Mutating a minibinder against a cell wall hydrolase

The target was a cell wall hydrolase from Ralstonia pickettii, possibly one domain of it: MVLTTALLCMALNVYHEGRGEPTAGQVAIALTTMNRARHDSGKVCEVVMAEKQFSWTNRLVARRKDGWEIQHGAMPRDQKAWRKARVIATLALKGMLGDFTRGATHYHAKSVSPAWSKKMPRTFAYGNHVFYRHV

The starting binder was a 73-residue minibinder: MSDFEKFNPEELKELLPFIKKALASAKENFKKFKERSDDDDDDDEEDKLIAEIIEEFIRDLKKIIEELKEKLK

Structure prediction before any mutation:
């Protein structure tokens, strides 16, 4: 499947990064993506697919001339979680979600401690993720 | 499991106003959404899903506010 829309790129990222997280955690992931895109929906796919930014894209996504090809392994299998991810992505892209993350641009699972997190202000945490912003 | 166990009081004080603002915005959006849905017969199933997700979000924000307030006592 070739991704050509901000909605699909955002929804896939929320699905893969946020599946199993509580709703505010999934919203925080979507808001982090919007902050990295500087609220420009035209940059959302670039942000989501940036090399080594999100582990679900590793080896499952390839750059094409006019979009991003995803492999069957990256396609959503949980339809309830997929529908929820699409709703959250829609709300985030429409600007209907206030940024309670204080401008977060990075996050990691609570189970890891990346070196970069020591250099960035911690702004939020919920579910299994901790969120950080650029200074 | 406390989401904010390692946050210091200054981090908590800085966060609380943003959560409160997001809650107020979510409640306003939910009220507007319900008024529109009550007047429209066409899309009850999708509208119900959207409403459920907004309600879950509001519940999560309320839990966060209560935890922040408790830690700031």
């Amino acid at each position: 499947m070739v991704l050509t829309t901000a909605l699909l790129c955002m929804a896939l990222n929320v699905y893969h990064e946020g599946r199993g997280e509580p709703t505010a955690g999934q919203v925080a992931i979507a808001l982090t993506t919007m902050n990295r895109a500087r609220h420009d929906s035209g940059k959302v796919c670039e942000v989501v697919m940036a090399e080594k930014q999100f582990s679900w894209t590793n080896r499952l996504v390839a750059r094409r001339k006019d979009g991003w090809e995803i492999q069957h392994g990256a396609m959503p299998r949980d339809q309830k979680a997929w529908r929820k991810a699409r709703v959250i992505a829609t709300l985030a892209l429409k600007g209907m979600l206030g940024d309670f993350t204080r401008g977060a641009t990075h996050y990691h699972a609570k189970s890891v401690s990346p070196a970069w997190s020591k250099k960035m202000p911690r702004t939020f945490a919920y579910g299994n993720h901790v969120f950080y912003r650029h200074v | 499991m406390s989401d904010f166990e390692k946050f210091n009081p200054e981090e908590l004080k800085e966060l609380l106003p943003f959560i409160k603002k997001a809650l107020a915005s979510a409640k306003e959006n939910f009220k507007k959404f319900k008024e529109r849905s009550d007047d429209d017969d066409d899309d009850d199933e999708e509208d119900k899903l959207i409403a459920e997700i907004i309600e879950e979000f509001i519940r999560d924000l309320k839990k966060i506010i209560e935890e922040l307030k408790e830690k700031l006592k």

The site included target helices carrying T23, A24 and V27 and residues from R83 to L91, a loop from M96 to R102, and a strand from T123 to Y126. The binder laid its N-terminal loop along that strand, its first helix over the target loop, and its second helix against the target helices. All structures and binding changes here came from a computational model judging predicted interfaces, and none was measured. Each step mutated the running best, initially the starting binder, and was compared with it.

Step 1 mutated E to S at position 14, in the first helix, where the glutamate formed a salt bridge with target R102. Predicted binding was unchanged, and the mutation was dropped. Serine hardly reached R102, suggesting that this charge pair added little.

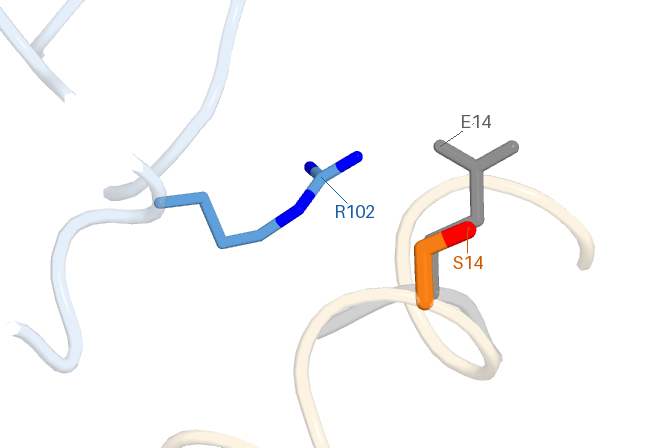
E to S at position 14 beside target R102, with the old side chain gray, the new one orange and target residues blue. Only one of the repeated predictions is pictured each time, with dashes for its possible hydrogen bonds; the description keeps to bonds found in a majority of the models.

Step 2 mutated F to E at position 7, a loop residue whose ring lay against target R122, F124 and A125. Predicted affinity decreased, so phenylalanine stayed. Glutamate made no lasting contact, and binder K6 and E11 lost their links to R122. The ring probably anchored the loop in a way that a flexible, charged side chain could not.

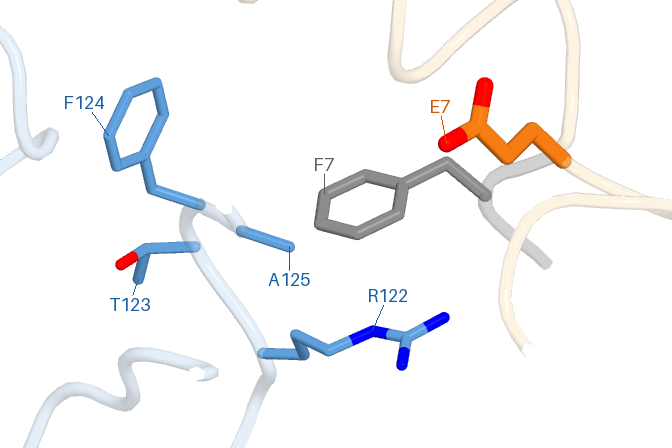
F to E at position 7, with target R122, T123, F124 and A125.

Step 3 mutated N to Q at position 8, a loop residue that only grazed target R122. Predicted binding held steady, and the running best stood. The longer amide made equally little contact.

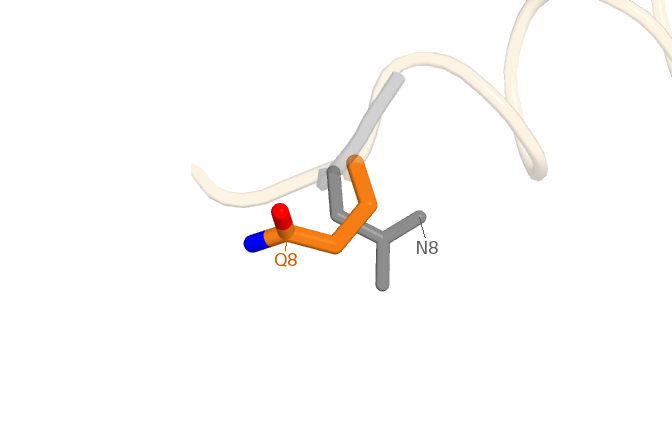
N to Q at position 8, with no target residue close enough to draw.

Step 4 mutated I to V at position 54, in the second helix, lightly touching target L91. Predicted affinity did not shift, and isoleucine remained. Valine also brushed L91, so the missing methyl group had probably contributed little.

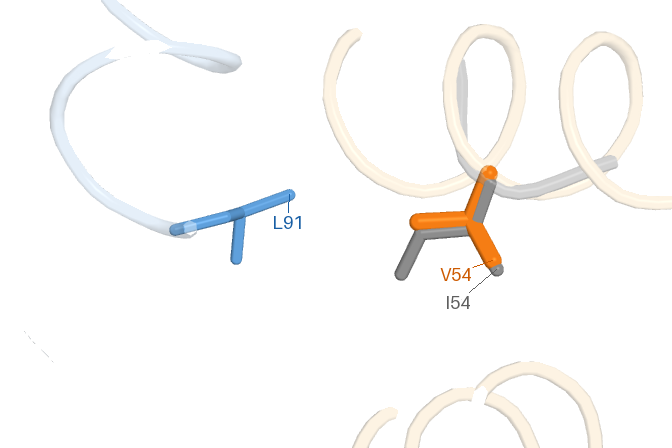
I to V at position 54, near target L91.

Step 5 combined S to I at position 2, F to Y at position 7, E to Y at position 14 and I to R at position 53. On the target, the serine had skimmed K110, the phenylalanine covered the strand, the glutamate paired with R102, and the isoleucine sat against K84, V87 and I88. Predicted binding was far weaker, and all were discarded. Binder I2 reached target Y126, Y7 kept its packing and added backbone hydrogen bonds, and Y14 scarcely met R102. Binder R53 lost target I88 and put positive charge beside K84, a plausible cause, though no mutation was isolated.

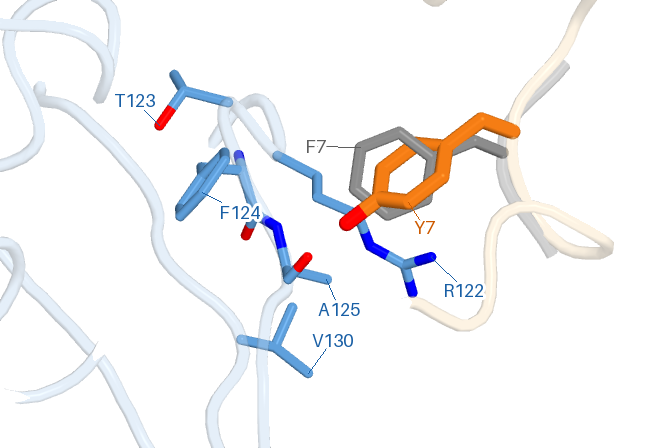
F to Y at position 7, with target R122, T123, F124, A125 and V130.

Step 6 mutated L to F at position 49, in the second helix, resting on target R83 and V87. Predicted binding was improved, and this design became the running best. The ring kept those contacts and added K84, while binder E46 gained a salt bridge with R83. Arginine and lysine have long hydrocarbon stems, which a broad ring probably covered better than leucine.

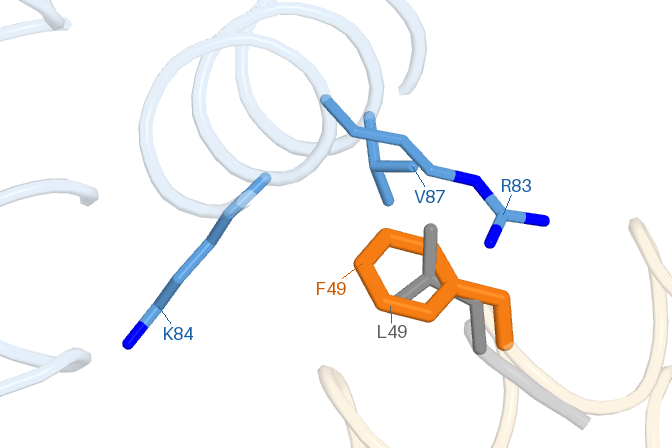
L to F at position 49, with target R83, K84 and V87.

Step 7 brought N to S at position 8, E to D at position 11, F to A at position 18 and E to A at position 66. Binder N8 had brushed target R122, E11 paired with it, F18 leaned on R102, and E66 had no stable contact. Predicted binding was unchanged, and none was kept. Binder D11 switched its salt bridge to target R102, A18 only skimmed F100, and S8 and A66 stayed clear. The ring at position 18 seemed dispensable in this combination.

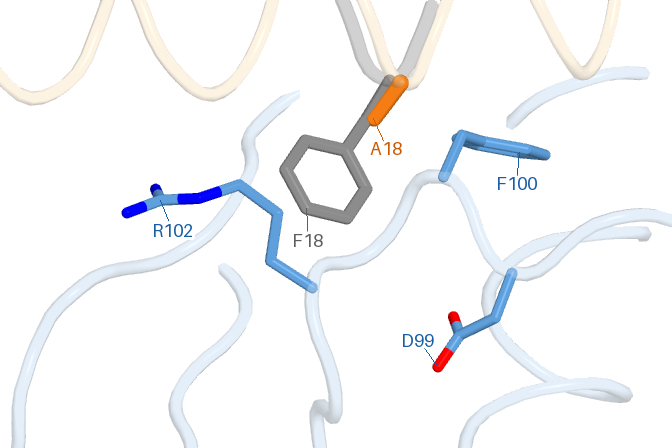
F to A at position 18, with target D99, F100 and R102.

Step 8 tried E to S at position 14 on the newer running best, where glutamate still paired with target R102. Again predicted affinity stayed level, and glutamate was retained. Serine made little contact, reinforcing the impression that this salt bridge was optional.

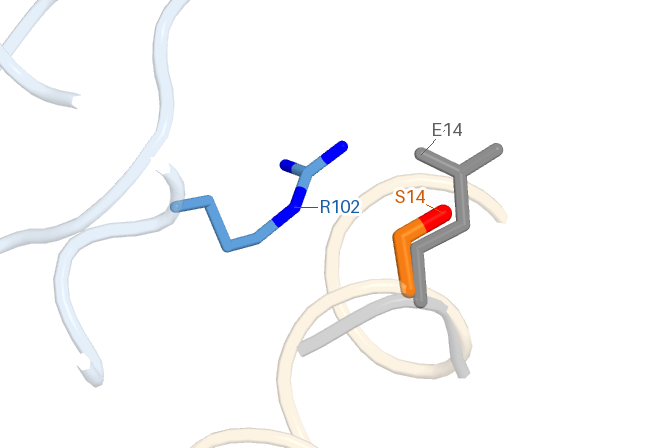
E to S at position 14, beside target R102.

Step 9 mutated E to Q at position 56, in the second helix, where glutamate hydrogen-bonded to target T23 and formed a salt bridge with K84. The running best stood, with predicted binding unaltered. Glutamine hydrogen-bonded to both, so a neutral polar group apparently sufficed.

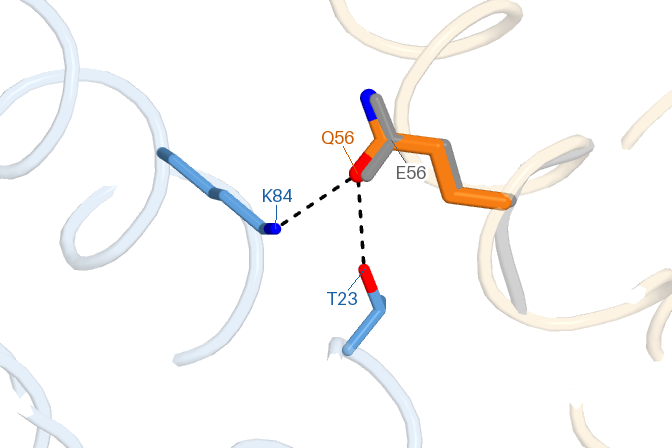
E to Q at position 56, with target T23 and K84.

Step 10 combined F to L at position 18, N to E at position 29, E to D at position 46 and F to Y at position 57. These residues had met, respectively, target R102, the M96 backbone, R83, and a hydrophobic patch of A24, V27, L97 and F100. Predicted binding was no stronger or weaker, and the set was dropped. Binder L18 added target F100, E29 traded a hydrogen bond for packing on M96, and D46 and Y57 kept their partners. Largely preserved chemistry may explain the tie.

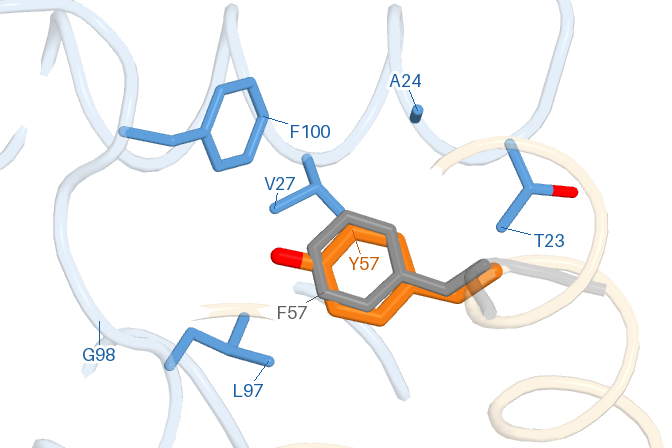
F to Y at position 57, with target residues including A24, V27, L97 and F100.

Step 11 mutated E to A at position 5, a loop residue without persistent target contact. Predicted affinity was unaffected, and nothing was carried forward. Alanine likewise stayed off the interface.

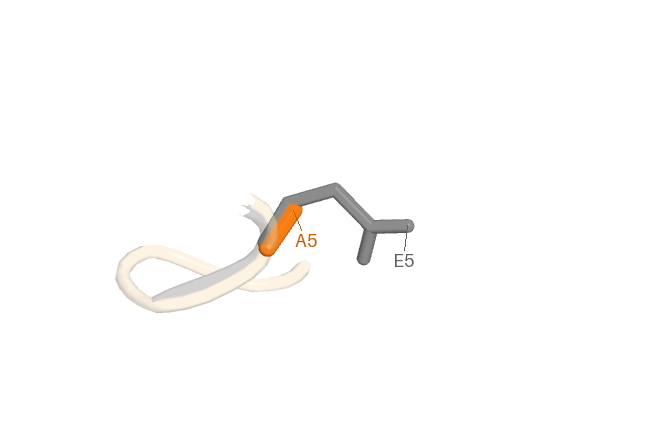
E to A at position 5, with no target residue close enough to draw.

Step 12 combined S to I at position 25, E to D at position 35, I to L at position 54 and F to L at position 57. Binder S25 had grazed target M96, E35 lay off the interface, I54 touched L91, and F57 occupied the hydrophobic patch. Predicted affinity increased, and all four entered the running best. Binder L57 gave up target L97, which I25 now covered, while L54 stayed on L91 and D35 remained clear. Binder A22, I50 and L61 gained contacts with target G98, L91 and F100, respectively. Both helices may have settled into a closer hydrophobic fit, but no single mutation could be credited.

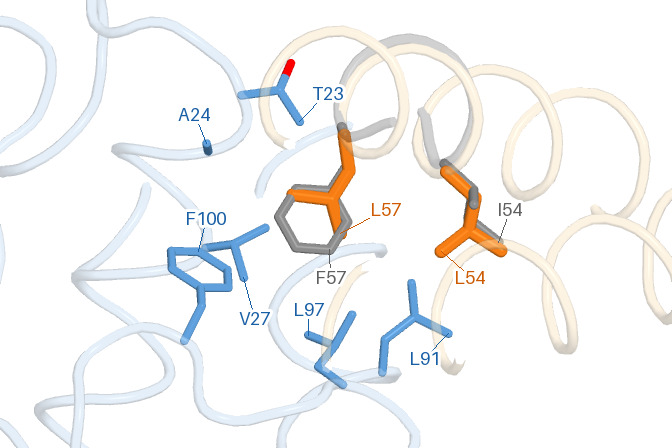
F to L at position 57 and I to L at position 54, with target residues including A24, V27, L91, L97 and F100.

Step 13 brought E to S at position 14, I to L at position 19, I to F at position 25 and K to E at position 62. Binder E14 had paired with target R102, I19 touched F100 and F124, I25 covered L97, and K62 had no stable partner. With predicted binding unchanged, the set was left behind. Binder S14 still touched target R102, L19 lost F124, F25 added M96, and E62 stayed clear. Gains and losses in packing may have balanced.

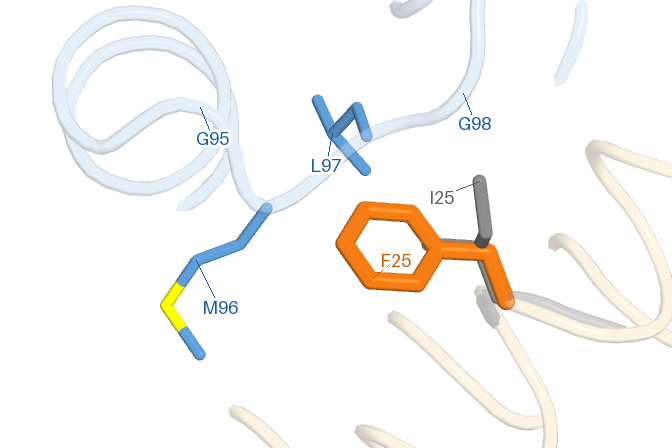
I to F at position 25, with target G95, M96, L97 and G98.

Step 14 combined M to K at position 1, D to P at position 3, E to S at position 14 and E to D at position 45. Binder M1 had been free, D3 engaged target K110, Y126 and the G127 backbone, E14 paired with R102, and E45 brushed R83. Predicted affinity stayed about the same, and none was adopted. Binder P3 lay against target A125 and Y126, S14 and D45 made only glancing contact, and K1 remained free. Proline's packing perhaps offset the lost polar bonds.

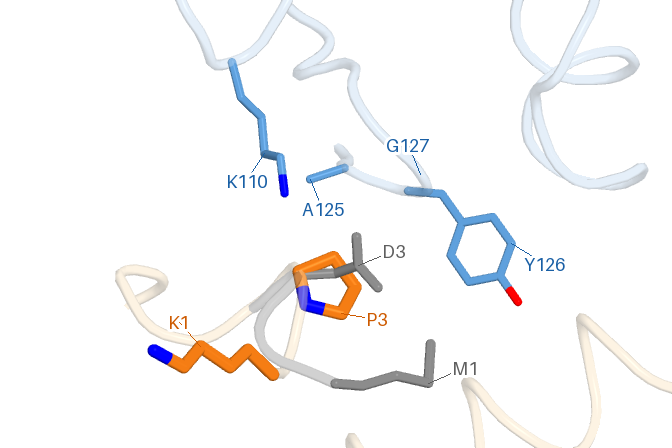
D to P at position 3 and M to K at position 1, with target K110, A125, Y126 and G127.

Step 15 mutated F to T at position 7, whose ring now spanned target R122 through A125. Predicted binding was reduced, and phenylalanine stayed. Threonine made no lasting contact, binder D3 lost target Y126 and G127, and binder K6 lost its backbone hydrogen bond to R122. As with glutamate, removing the ring seemed to loosen the surrounding loop.

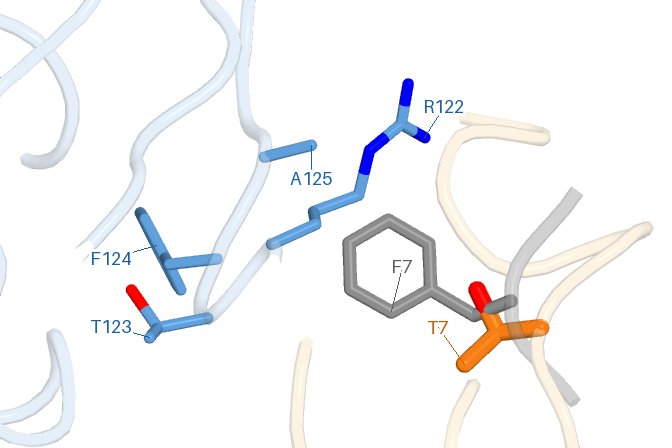
F to T at position 7, with target R122, T123, F124 and A125.

Step 16 mutated D to N at position 43, in the acidic loop between the helices, with no regular target contact. No change in predicted binding followed, and aspartate remained. Asparagine also stayed clear, so this charge probably mattered little.

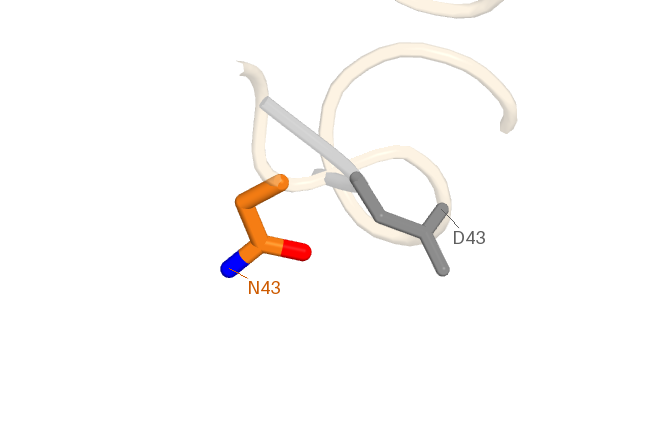
D to N at position 43, with no target residue close enough to draw.

Step 17 combined D to E at position 3, I to W at position 19, L to K at position 54 and L to I at position 57. On the target, the aspartate had engaged K110, Y126 and G127, the isoleucine F100 and F124, and the leucines L91 and the hydrophobic patch, respectively. Predicted affinity decreased sharply, and the set was rejected. Binder E3, W19 and K54 kept their partners, but I57 exchanged target A24 and F100 for L97, and binder F4 and L15 lost target F124. Tryptophan's bulk or lysine's charge against L91 could have been responsible, though neither was tested alone.

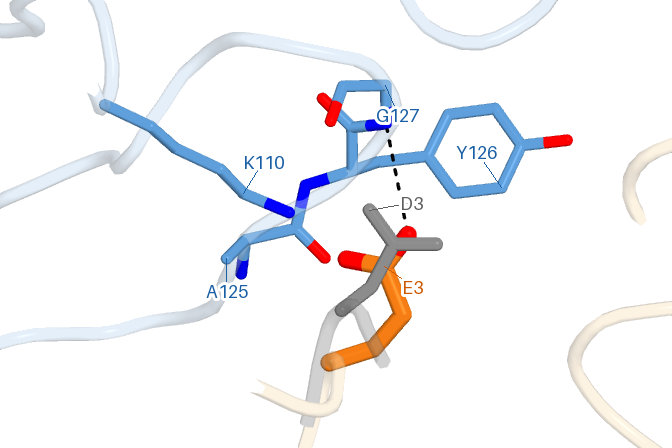
D to E at position 3, with target K110, A125, Y126 and G127.

The best design overall came from step 12. It carried I25, D35, F49, L54 and L57, and its predicted binding was stronger than the starting binder's: MSDFEKFNPEELKELLPFIKKALAIAKENFKKFKDRSDDDDDDDEEDKFIAEILEELIRDLKKIIEELKEKLK

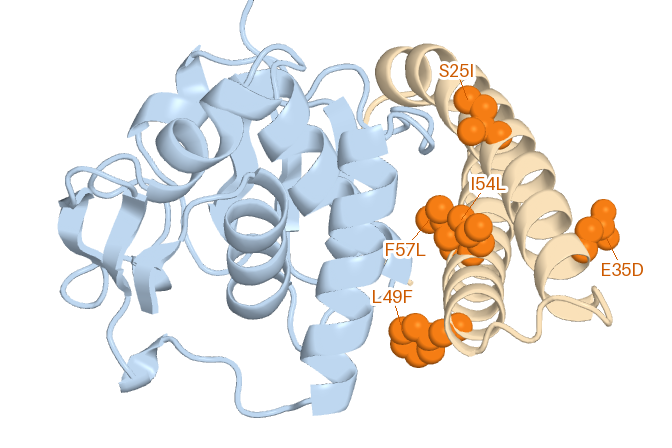
The final complex, with the target pale blue, the binder pale orange and side chains that differ from the start as orange spheres.

For this target, the predictions favored phenylalanine at binder position 7, against the strand around target F124, and at position 49, over target R83, K84 and V87. Between these, they favored hydrophobic side chains at binder positions 19, 25, 53, 54 and 57, covering target V27, V87, I88, L91, L97, F100 and F124, although that evidence came mostly from grouped mutations. Binder D60 hydrogen-bonded to target Y126 and the backbone of T23 and A24, but was never varied. The salt bridges from binder positions 14 and 56 appeared optional. The predictions argued against small polar or acidic residues at position 7 and, less certainly, against positive charge at positions 53 and 54 or tryptophan at position 19.